The target is a bacterial transporter: MSEKQSADPMHGMTLEKILQALVEHFGWPELGRRIAIRCFNHEPSIKSSLVFLRRTPWARSQVEALFVEMKTRPQRPAAKDERPRLFVPKPR

The starting antibody Fv, with heavy (HC) and light (LC) chains each numbered sequentially: VH: EVQLVQSGAEVKKPGESLKISCKGSGYTGTKYWMGWVRQMPGKGLEWMGYIIPSVGLTRYSEKFKVQVTISADKSISTAYLQWSSLKASDTAMYYCARNQKIPFRSPTFAVWGQGTLVTVSS VL: DIVMTQTPLSLSVTPGQPASISCRSSQSLLSDFGRSYLHWYLQKPGQSPQLLIYEASNRFSGVPDRFSGSGSGTDFTLKISRVEAEDVGVYYCMQNLGESYTFGQGTKVEIK

Predicted complex (target, then binder):
């Protein structure tokens, strides 16, 4: 399993740390939209979510997959507000 | 419509390597799981494992964990099942299957490939 | 692994008669939210498996309403209210709660 070395985003990460990072990055509403499980959409908390995720491998896989995606995705497409209103040559 | 098309039947000798494929098409969703299921001649179904192709995350049945490798190439929507050294006991039908995303429900294998028959003759 | 035991293993049915297949798991399949991680598949002769029922009682899209599932915990039942010729094949229960997903042995349904 050497393919899971220090370049692996999940290396050294507990499920709790992964969940905390996802909540900090997305917030509960967006996290619940991306992963449609009840514990993220109904009275969400780190504690209640960890109880469910530790018992539920399929849900845990979704959380881990989203975390890997977040850590390995390129930054937002450059199509940042360089549209006409924010176009460098023309202030809006 | 979602479809899974598997590579053709294989006739192999013990000790040879093999990689079979499962190509998906007709996708409208963002995430899915590609699973592999074995059916030995005249026997029932056995779950082997799955991959989430978008990130390469895999999960294996303990029975198959050291016997096969599950991989994917997301750029061509293809999952793979691979043996480094086939045995006669690997003779079976192999199905790939994809989940259907149903909110607040456990993922199940709703779409199945046509199967790939692997025959390993002694 | 969670062991799934189906009964009967073989069933011959006159067209129009009901059929019932039992599936028992070695441990509870009930989740924290009252869901049962038990699913039913049909493999018609020469075909790939197809999903019939998910989470014990929910019919998958396109499945006729003569198919129904029930049960909770460790004991589950698939019923066919009126068996038709197209219903022949092998029926499997499957659980996806455990670390490994496991299937029952299958129940072969034939027409008499």
């Amino acid at each position: 399993m050497s393919e899971k070395q220090s370049a692996d985003p999940m290396h050294g990460m507990t499920l709790e740390k992964i969940l905390q990072a996802l909540v900090e990055h997305f917030g509960w509403p967006e996290l619940g939209r991306r992963i449609a499980i009840r514990c993220f959409n109904h009275e969400p908390s780190i504690k209640s979510s960890l109880v469910f995720l530790r018992r539920t491998p399929w849900a845990r896989s979704q959380v881990e997959a989203l975390f890997v995606e977040m850590k390995t995705r390129p930054q937002r497409p450059a199509a940042k507000d360089e549209r006409p209103r924010l176009f460098v040559p023309k202030p809006r | 419509e979602v479809q899974l098309v598997q590579s053709g039947a294989e006739v192999k000798k013990p000790g040879e390597s093999l990689k079979i494929s499962c190509k998906g098409s007709g996708y409208t969703g963002t995430k899915y799981w590609m699973g592999w299921v074995r059916q030995m001649p005249g026997k029932g179904l056995e779950w082997m494992g799955y991959i989430i192709p978008s990130v390469g995350l895999t999960r294996y049945s303990e029975k198959f964990k050291v016997q096969v490798t599950i991989s994917a190439d997301k750029s061509i929507s293809t999952a793979y099942l691979q043996w480094s050294s086939l045995k006669a006991s690997d003779t079976a039908m192999y199905y790939c299957a994809r989940n259907q995303k149903i909110p607040f429900r456990s993922p199940t294998f709703a779409v199945w490939g046509q199967g790939t028959l692997v025959t390993v003759s002694s | 692994d969670i062991v799934m035991t189906q009964t009967p293993l073989s069933l011959s049915v006159t067209p129009g008669q009901p059929a019932s297949i039992s599936c028992r798991s070695s441990q509870s399949l009930l989740s924290d939210f009252g869901r049962s991680y038990l699913h039913w598949y049909l493999q018609k002769p020469g075909q790939s498996p197809q999903l019939l029922i998910y989470e014990a009682s929910n019919r998958f899209s396109g499945v006729p309403d003569r198919f129904s599932g029930s049960g909770s915990g460790t004991d589950f039942t698939l019923k066919i209210s009126r068996v038709e010729a197209e219903d022949v094949g092998v029926y499997y229960c499957m659980q996806n709660l455990g670390e490994s997903y496991t299937f029952g042995q299958g129940t072969k349904v034939e027409i008499k």

All structures and binding outcomes here are computed predictions, not measurements.

## Trial 1: HC Y50N/V55Y/P107W

HC Y50N/V55Y/P107W is predicted to render the binder far less potent than the starting design, which remains the reference. Originally, HC Y50 hydrogen-bonds to target S61, HC V55 rests against target A65, V68 and E69, and HC P107 lies against target W58. The variant cannot be placed reliably, so its contacts are unknown and no single mutation can be blamed.

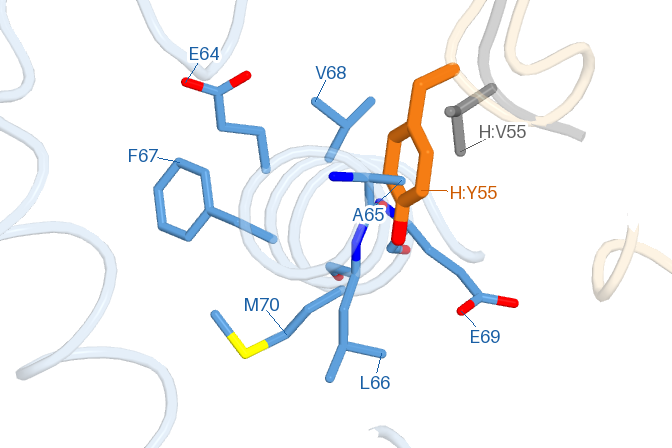
HC V55Y overlaid on the reference pose near target A65, V68 and E69, with the old side chain gray, the new one orange and target residues blue. The close-ups each come from a single predicted structure, whose polar contacts are dashed; the discussion ignores those that don't recur across predictions.

## Trial 2: HC I52N

Computed for HC I52N: much weaker binding. The isoleucine sits against S61 and A65 on a target helix, while the asparagine variant has no dependable pose. A polar amide is probably a poor substitute for a hydrocarbon covering these small side chains.

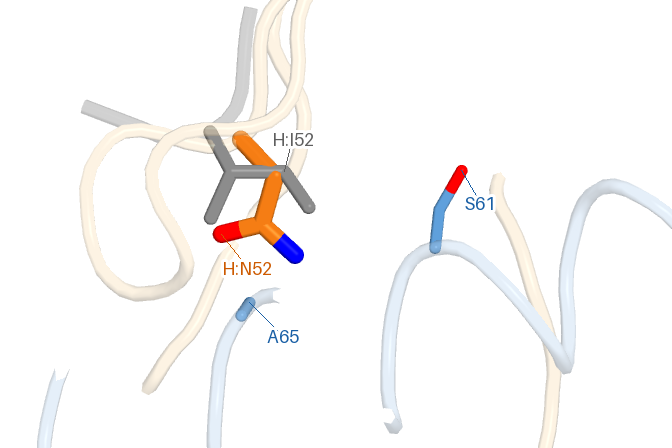
HC I52N overlaid on the reference pose, with target S61 and A65.

## Trial 3: HC Y50T/I52L/K101W

With HC Y50T/I52L/K101W, binding is expected to fall sharply. In the reference, HC Y50 and I52 both meet target S61, whereas HC K101 has no consistent partner. The new binding mode is uncertain. A disturbed fit around target S61 is plausible, but the added tryptophan could also be responsible.

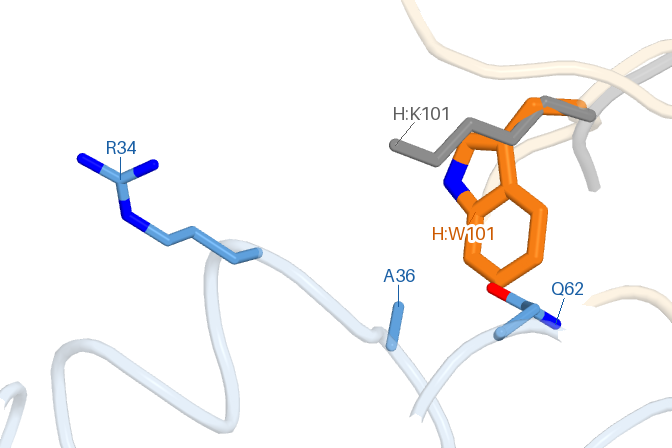
HC K101W overlaid on the reference pose, with target R34, A36 and Q62.

## Trial 4: LC L97I

LC L97I leaves the binder's predicted potency about the same. Leucine and isoleucine both just graze target R55 and P57, so moving a methyl branch apparently changes little. The mutation is not kept.

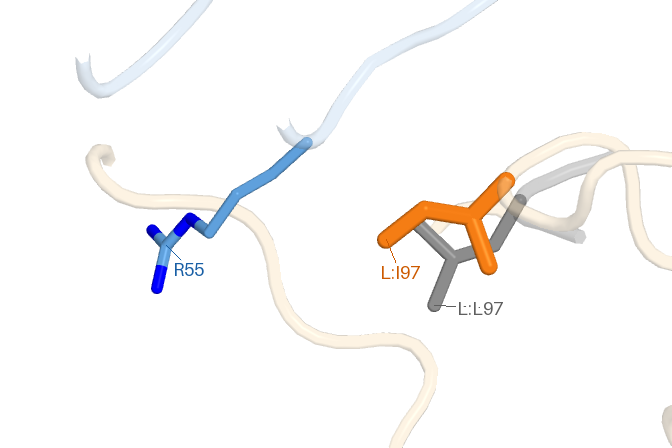
LC L97I beside target R55.

## Trial 5: HC R59Q

Much weaker binding is computed for HC R59Q. The arginine lies against target P57, and with glutamine no convincing pose emerges. Glutamine is shorter and neutral, which suggests that arginine's reach or its guanidinium group matters here.

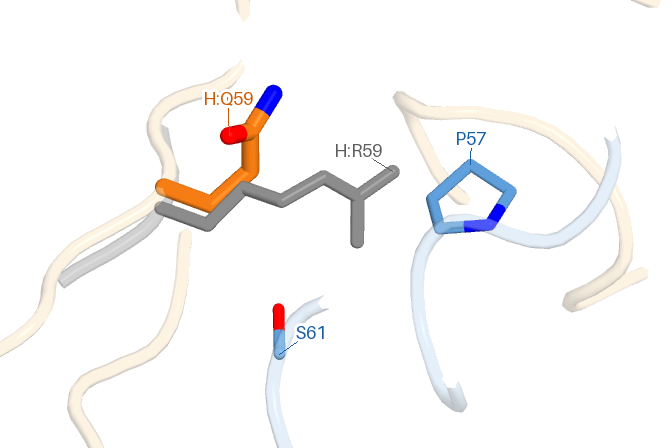
HC R59Q overlaid on the reference pose, with target P57 and S61.

## Trial 6: LC E99D

Once LC E99D is introduced, binding is expected to decrease. The glutamate touches target P57 and forms a salt bridge with target R60. Aspartate keeps the charge but is a methylene shorter, so it may struggle to reach, although the variant's pose is too uncertain to confirm this.

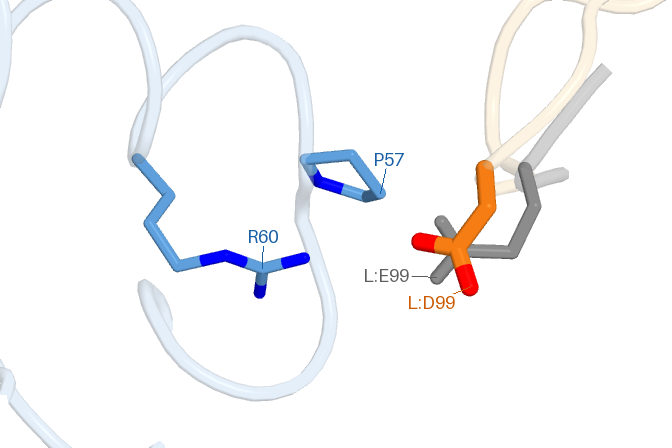
LC E99D with target P57 and R60.

## Trial 7: LC Y101W

LC Y101W is predicted to make the binder far more potent, and this variant becomes the reference. Either ring only brushes target W58, but contacts change elsewhere. HC L57 moves from target A65 to E64, LC D32 replaces LC F33 against target F52, and LC Y37 leaves target T56. The larger indole may reseat the surrounding loops, since its direct contact does not explain so large a gain.

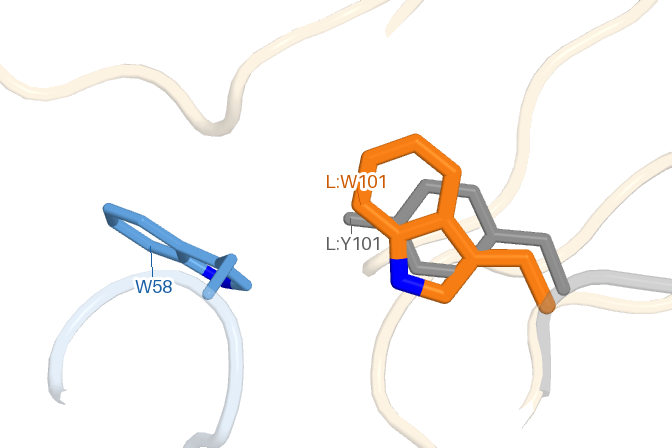
LC Y101W beside target W58.

## Trial 8: HC R59S and LC D32S/G98A

Computed for HC R59S with LC D32S/G98A: much weaker binding. In the current reference, HC R59 rests on target P57 and hydrogen-bonds to its backbone and to target S61, despite the like charge of target R60 nearby. Serine keeps none of this. LC S32 only skims target F52 and R55, while LC F33 gains contact with target C39 and F52. LC position 98 stays marginal to target P57. Losing the arginine is a likely cause given trial 5, though it is not isolated here.

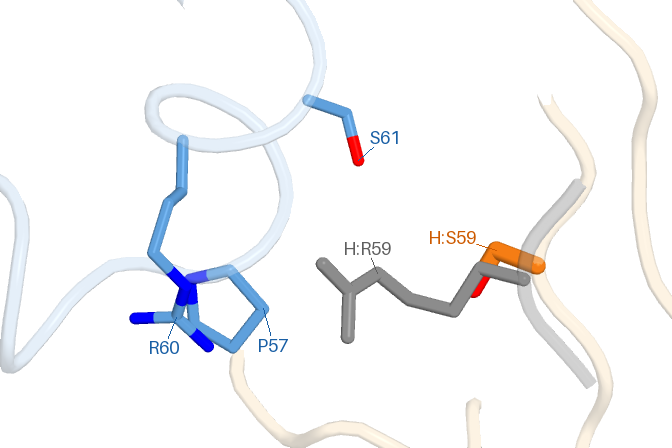
HC R59S with target P57, R60 and S61.

## Trial 9: LC L97G

With LC L97G, binding is expected to increase, and the mutation joins the reference. Glycine, like leucine, hardly engages target R55 and P57, but the binder shifts and HC R59 loses its packing against target P57. The contacts offer no clear explanation. Since isoleucine made no difference, less bulk or more backbone freedom may be what lets CDR-L3 settle.

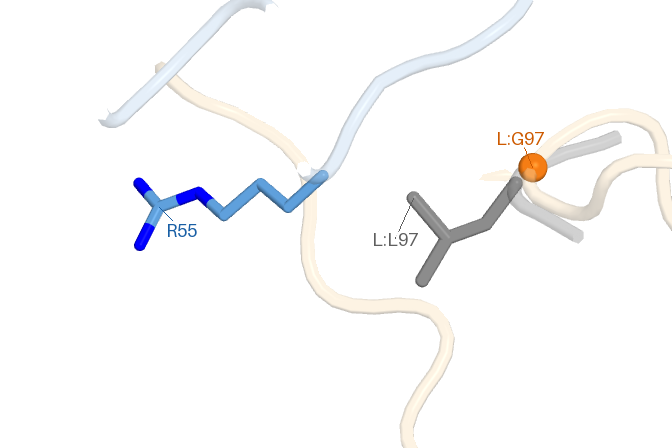
LC L97G beside target R55.

## Trial 10: HC G29F and LC F33Y/Y37H

HC G29F with LC F33Y/Y37H renders the binder more potent in the prediction, and all three are carried forward. LC H37 hydrogen-bonds to target W58, where the tyrosine was simply packed against it. LC Y33 keeps the phenylalanine's contact with target R38, and HC position 29 has no lasting target contact either way. The binder repositions and gives up the salt bridge from HC K31 to target E69. The histidine's hydrogen bond may help, but credit belongs to the set.

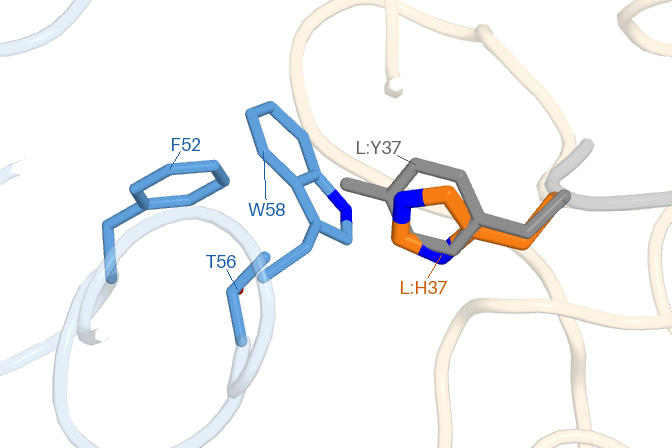
LC Y37H with target F52, T56 and W58.

## Trial 11: HC P103W

Computed binding is much weaker for HC P103W. The proline lightly touches target A36, and tryptophan manages only glancing contact with target R34, A36 and Q62. Next door, HC F104 loses its backbone hydrogen bond to target A36 and its packing against target I37 and R38. LC Y33 picks up target I37, apparently too little to offset a displaced CDR-H3 tip.

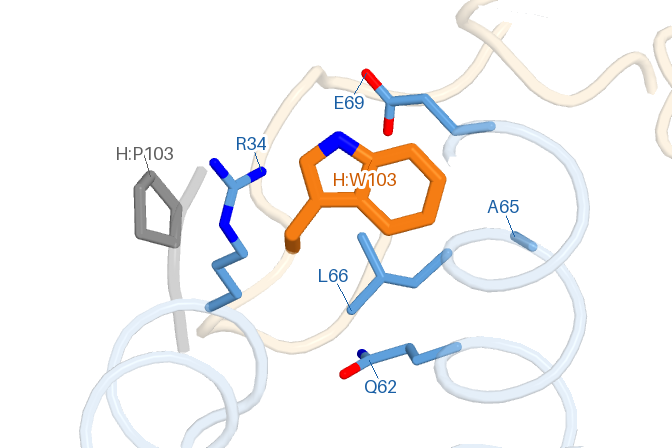
HC P103W with target R34, Q62, A65, L66 and E69, the reference binder overlaid on the new pose.

## Trial 12: LC R35D

Once LC R35D is made, binding is expected to stay roughly level, so the reference keeps its arginine. That arginine sits near the like-charged target R38, whereas aspartate packs against it and forms a salt bridge. LC D32 also pairs with target R55, and LC Y33 meets target C39. However, HC R105 now lies close to target R38. That repulsion, or the cost of desolvating charges, may cancel the benefit.

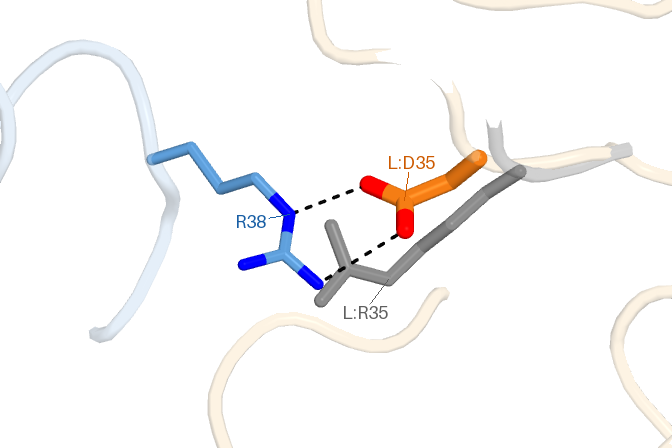
LC R35D beside target R38.

## Trial 13: HC P103S

HC P103S is predicted to leave the binder far less potent. The proline scarcely reaches target A36, yet the serine variant has no reliable pose. With both a small and a large replacement faring badly, the likely role of this proline is to hold CDR-H3 in shape for HC F104.

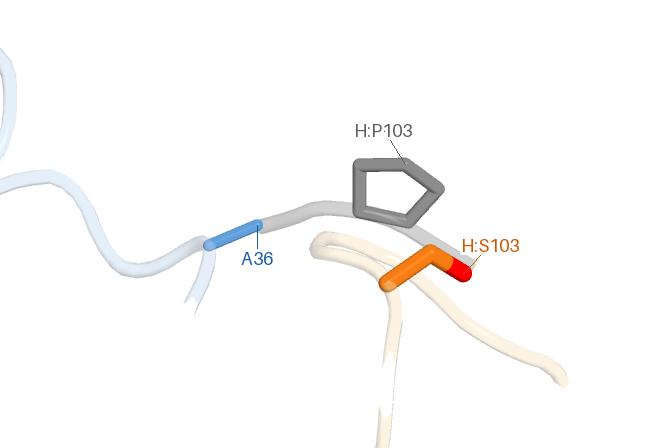
HC P103S overlaid on the reference pose, with target A36.

## Trial 14: HC R59L/S106N and LC H37A

Computed for HC R59L/S106N with LC H37A: much weaker binding. HC R59 is back against target P57 in this reference, and leucine preserves that contact. LC A37 loses the hydrogen bond to target W58, while HC N106 makes its own and retains the serine's packing there. The binder moves, bringing HC L57 onto target A65. HC F104 slides from target I37 and R38 to R34 and I35, losing its backbone bond to target A36. Replacing contacts locally seems insufficient when the overall fit changes.

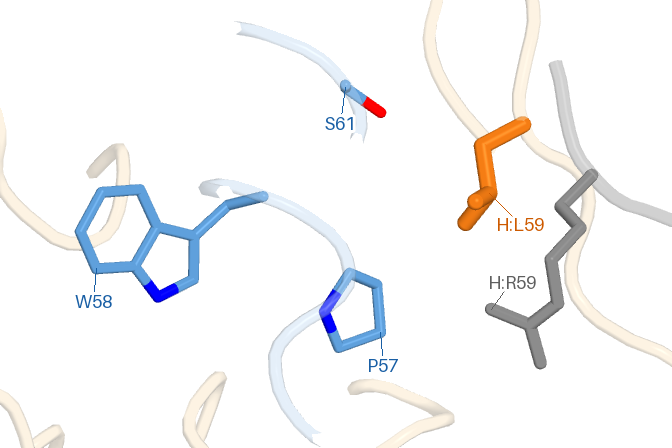
HC R59L with target P57, W58 and S61.

## Trial 15: HC R59V and LC D32I/N96F

With HC R59V and LC D32I/N96F, binding is expected to drop steeply. HC V59 gives up target P57 and only grazes target S61, while LC I32 stays against target F52. LC F96 presses on target W58, which the asparagine hardly reached, but the pose changes and LC H37 loses its hydrogen bond to that residue. The missing arginine and crowding by phenylalanine are both plausible causes.

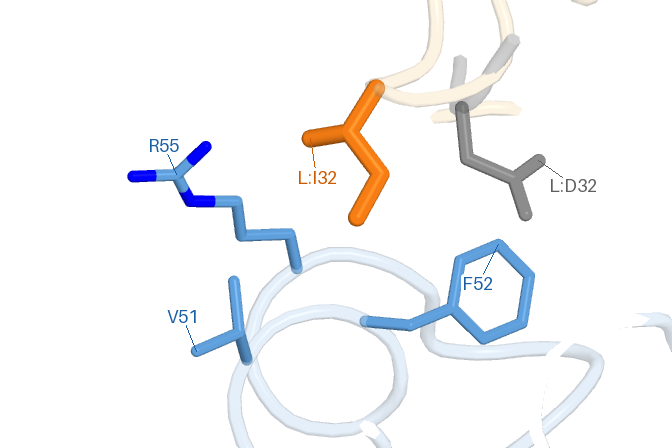
LC D32I with target V51, F52 and R55, the reference binder overlaid on the new pose.

## Trial 16: HC W33F

HC W33F greatly reduces the binder's predicted potency. Tryptophan spans target W58, S61 and Q62, whereas phenylalanine retains only Q62. The binder also shifts, breaking the hydrogen bond from LC H37 to target W58. Aromatic character alone seems inadequate, and the full breadth of the indole is probably needed along this helix.

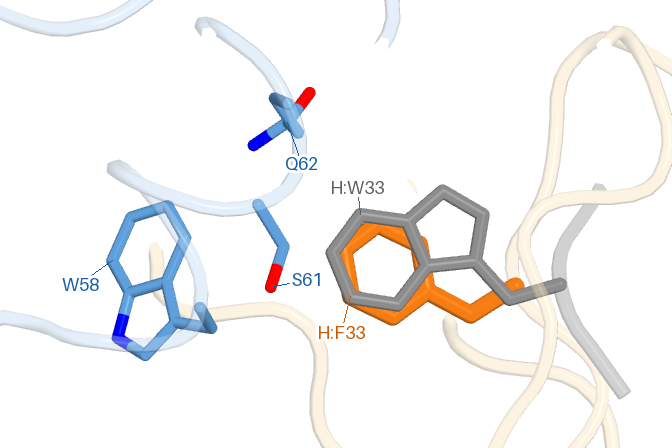
HC W33F with target W58, S61 and Q62.

## Trial 17: HC S106M

Essentially unaltered binding is computed for HC S106M, which is not kept. Methionine lies against target W58 as serine does, and LC H37 gains packing on the same residue. There appears to be room for a longer, flexible side chain, but no net reward for it.

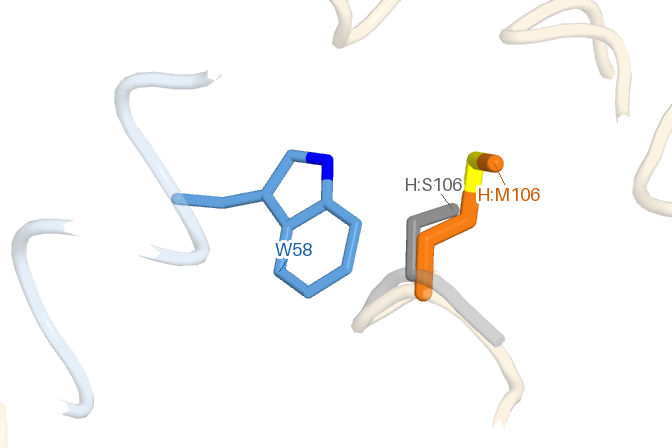
HC S106M beside target W58.

## Trial 18: HC P107I

Once HC P107I is introduced, binding is expected to fall far below that of the reference. Isoleucine still contacts target W58, but the binder sits differently and the hydrogen bond from LC H37 to that residue disappears. Proline's compact, constrained ring probably supports a geometry that hydrophobic contact alone cannot maintain.

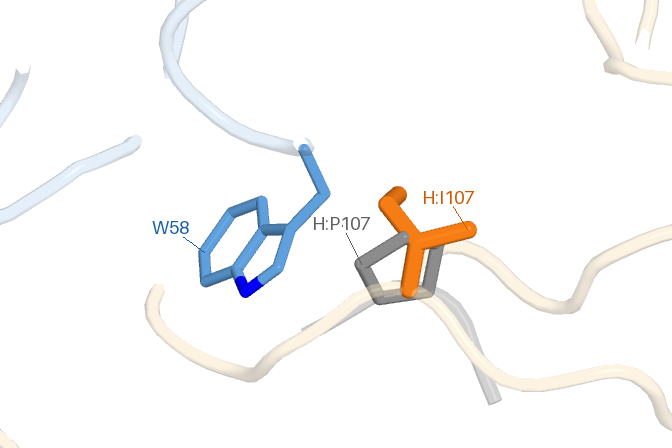
HC P107I beside target W58.

## The final design

The best design overall is the one from trial 10, carrying HC G29F and LC F33Y/Y37H/L97G/Y101W. It is predicted to bind far more tightly than the start, and its interface is modelled with confidence.

Its sequence: VH: EVQLVQSGAEVKKPGESLKISCKGSGYTFTKYWMGWVRQMPGKGLEWMGYIIPSVGLTRYSEKFKVQVTISADKSISTAYLQWSSLKASDTAMYYCARNQKIPFRSPTFAVWGQGTLVTVSS VL: DIVMTQTPLSLSVTPGQPASISCRSSQSLLSDYGRSHLHWYLQKPGQSPQLLIYEASNRFSGVPDRFSGSGSGTDFTLKISRVEAEDVGVYYCMQNGGESWTFGQGTKVEIK

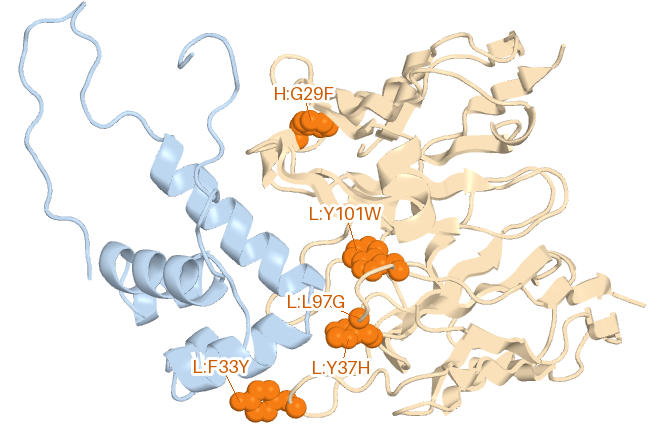
The whole final complex, with the target pale blue, the binder pale orange and side chains that differ from the start as orange spheres.

## What this target wants from a binder

The predictions favor a precise fit around target W58, with a broad indole at HC 33, proline at HC 107, and serine or methionine at HC 106. Histidine at LC 37 supplies a hydrogen bond whose loss accompanies several large setbacks, although its own contribution is never isolated. Along the same target helix, from S61 to E69, the favored surface is aromatic and aliphatic: HC Y50, I52, V55 and L57. Near target P57 and R60, the long, charged HC R59 and LC E99 do better than shorter substitutes.

At target A36 to N41, the predictions favor HC F104 with its backbone hydrogen bond intact, probably braced by HC P103. An aromatic ring at LC 33 covers target R38, and LC D32 meets target F52. The gains traceable to single mutations come from tryptophan at LC 101 and glycine at LC 97, both CDR-L3 positions with little direct contact.

On these predictions, avoid replacing the CDR-H3 prolines, shrinking HC W33, putting a polar amide at HC 52, or shortening HC R59 or LC E99. An added salt bridge or extra packing should not be assumed to help, as neither improves computed binding at LC 35 or HC 106.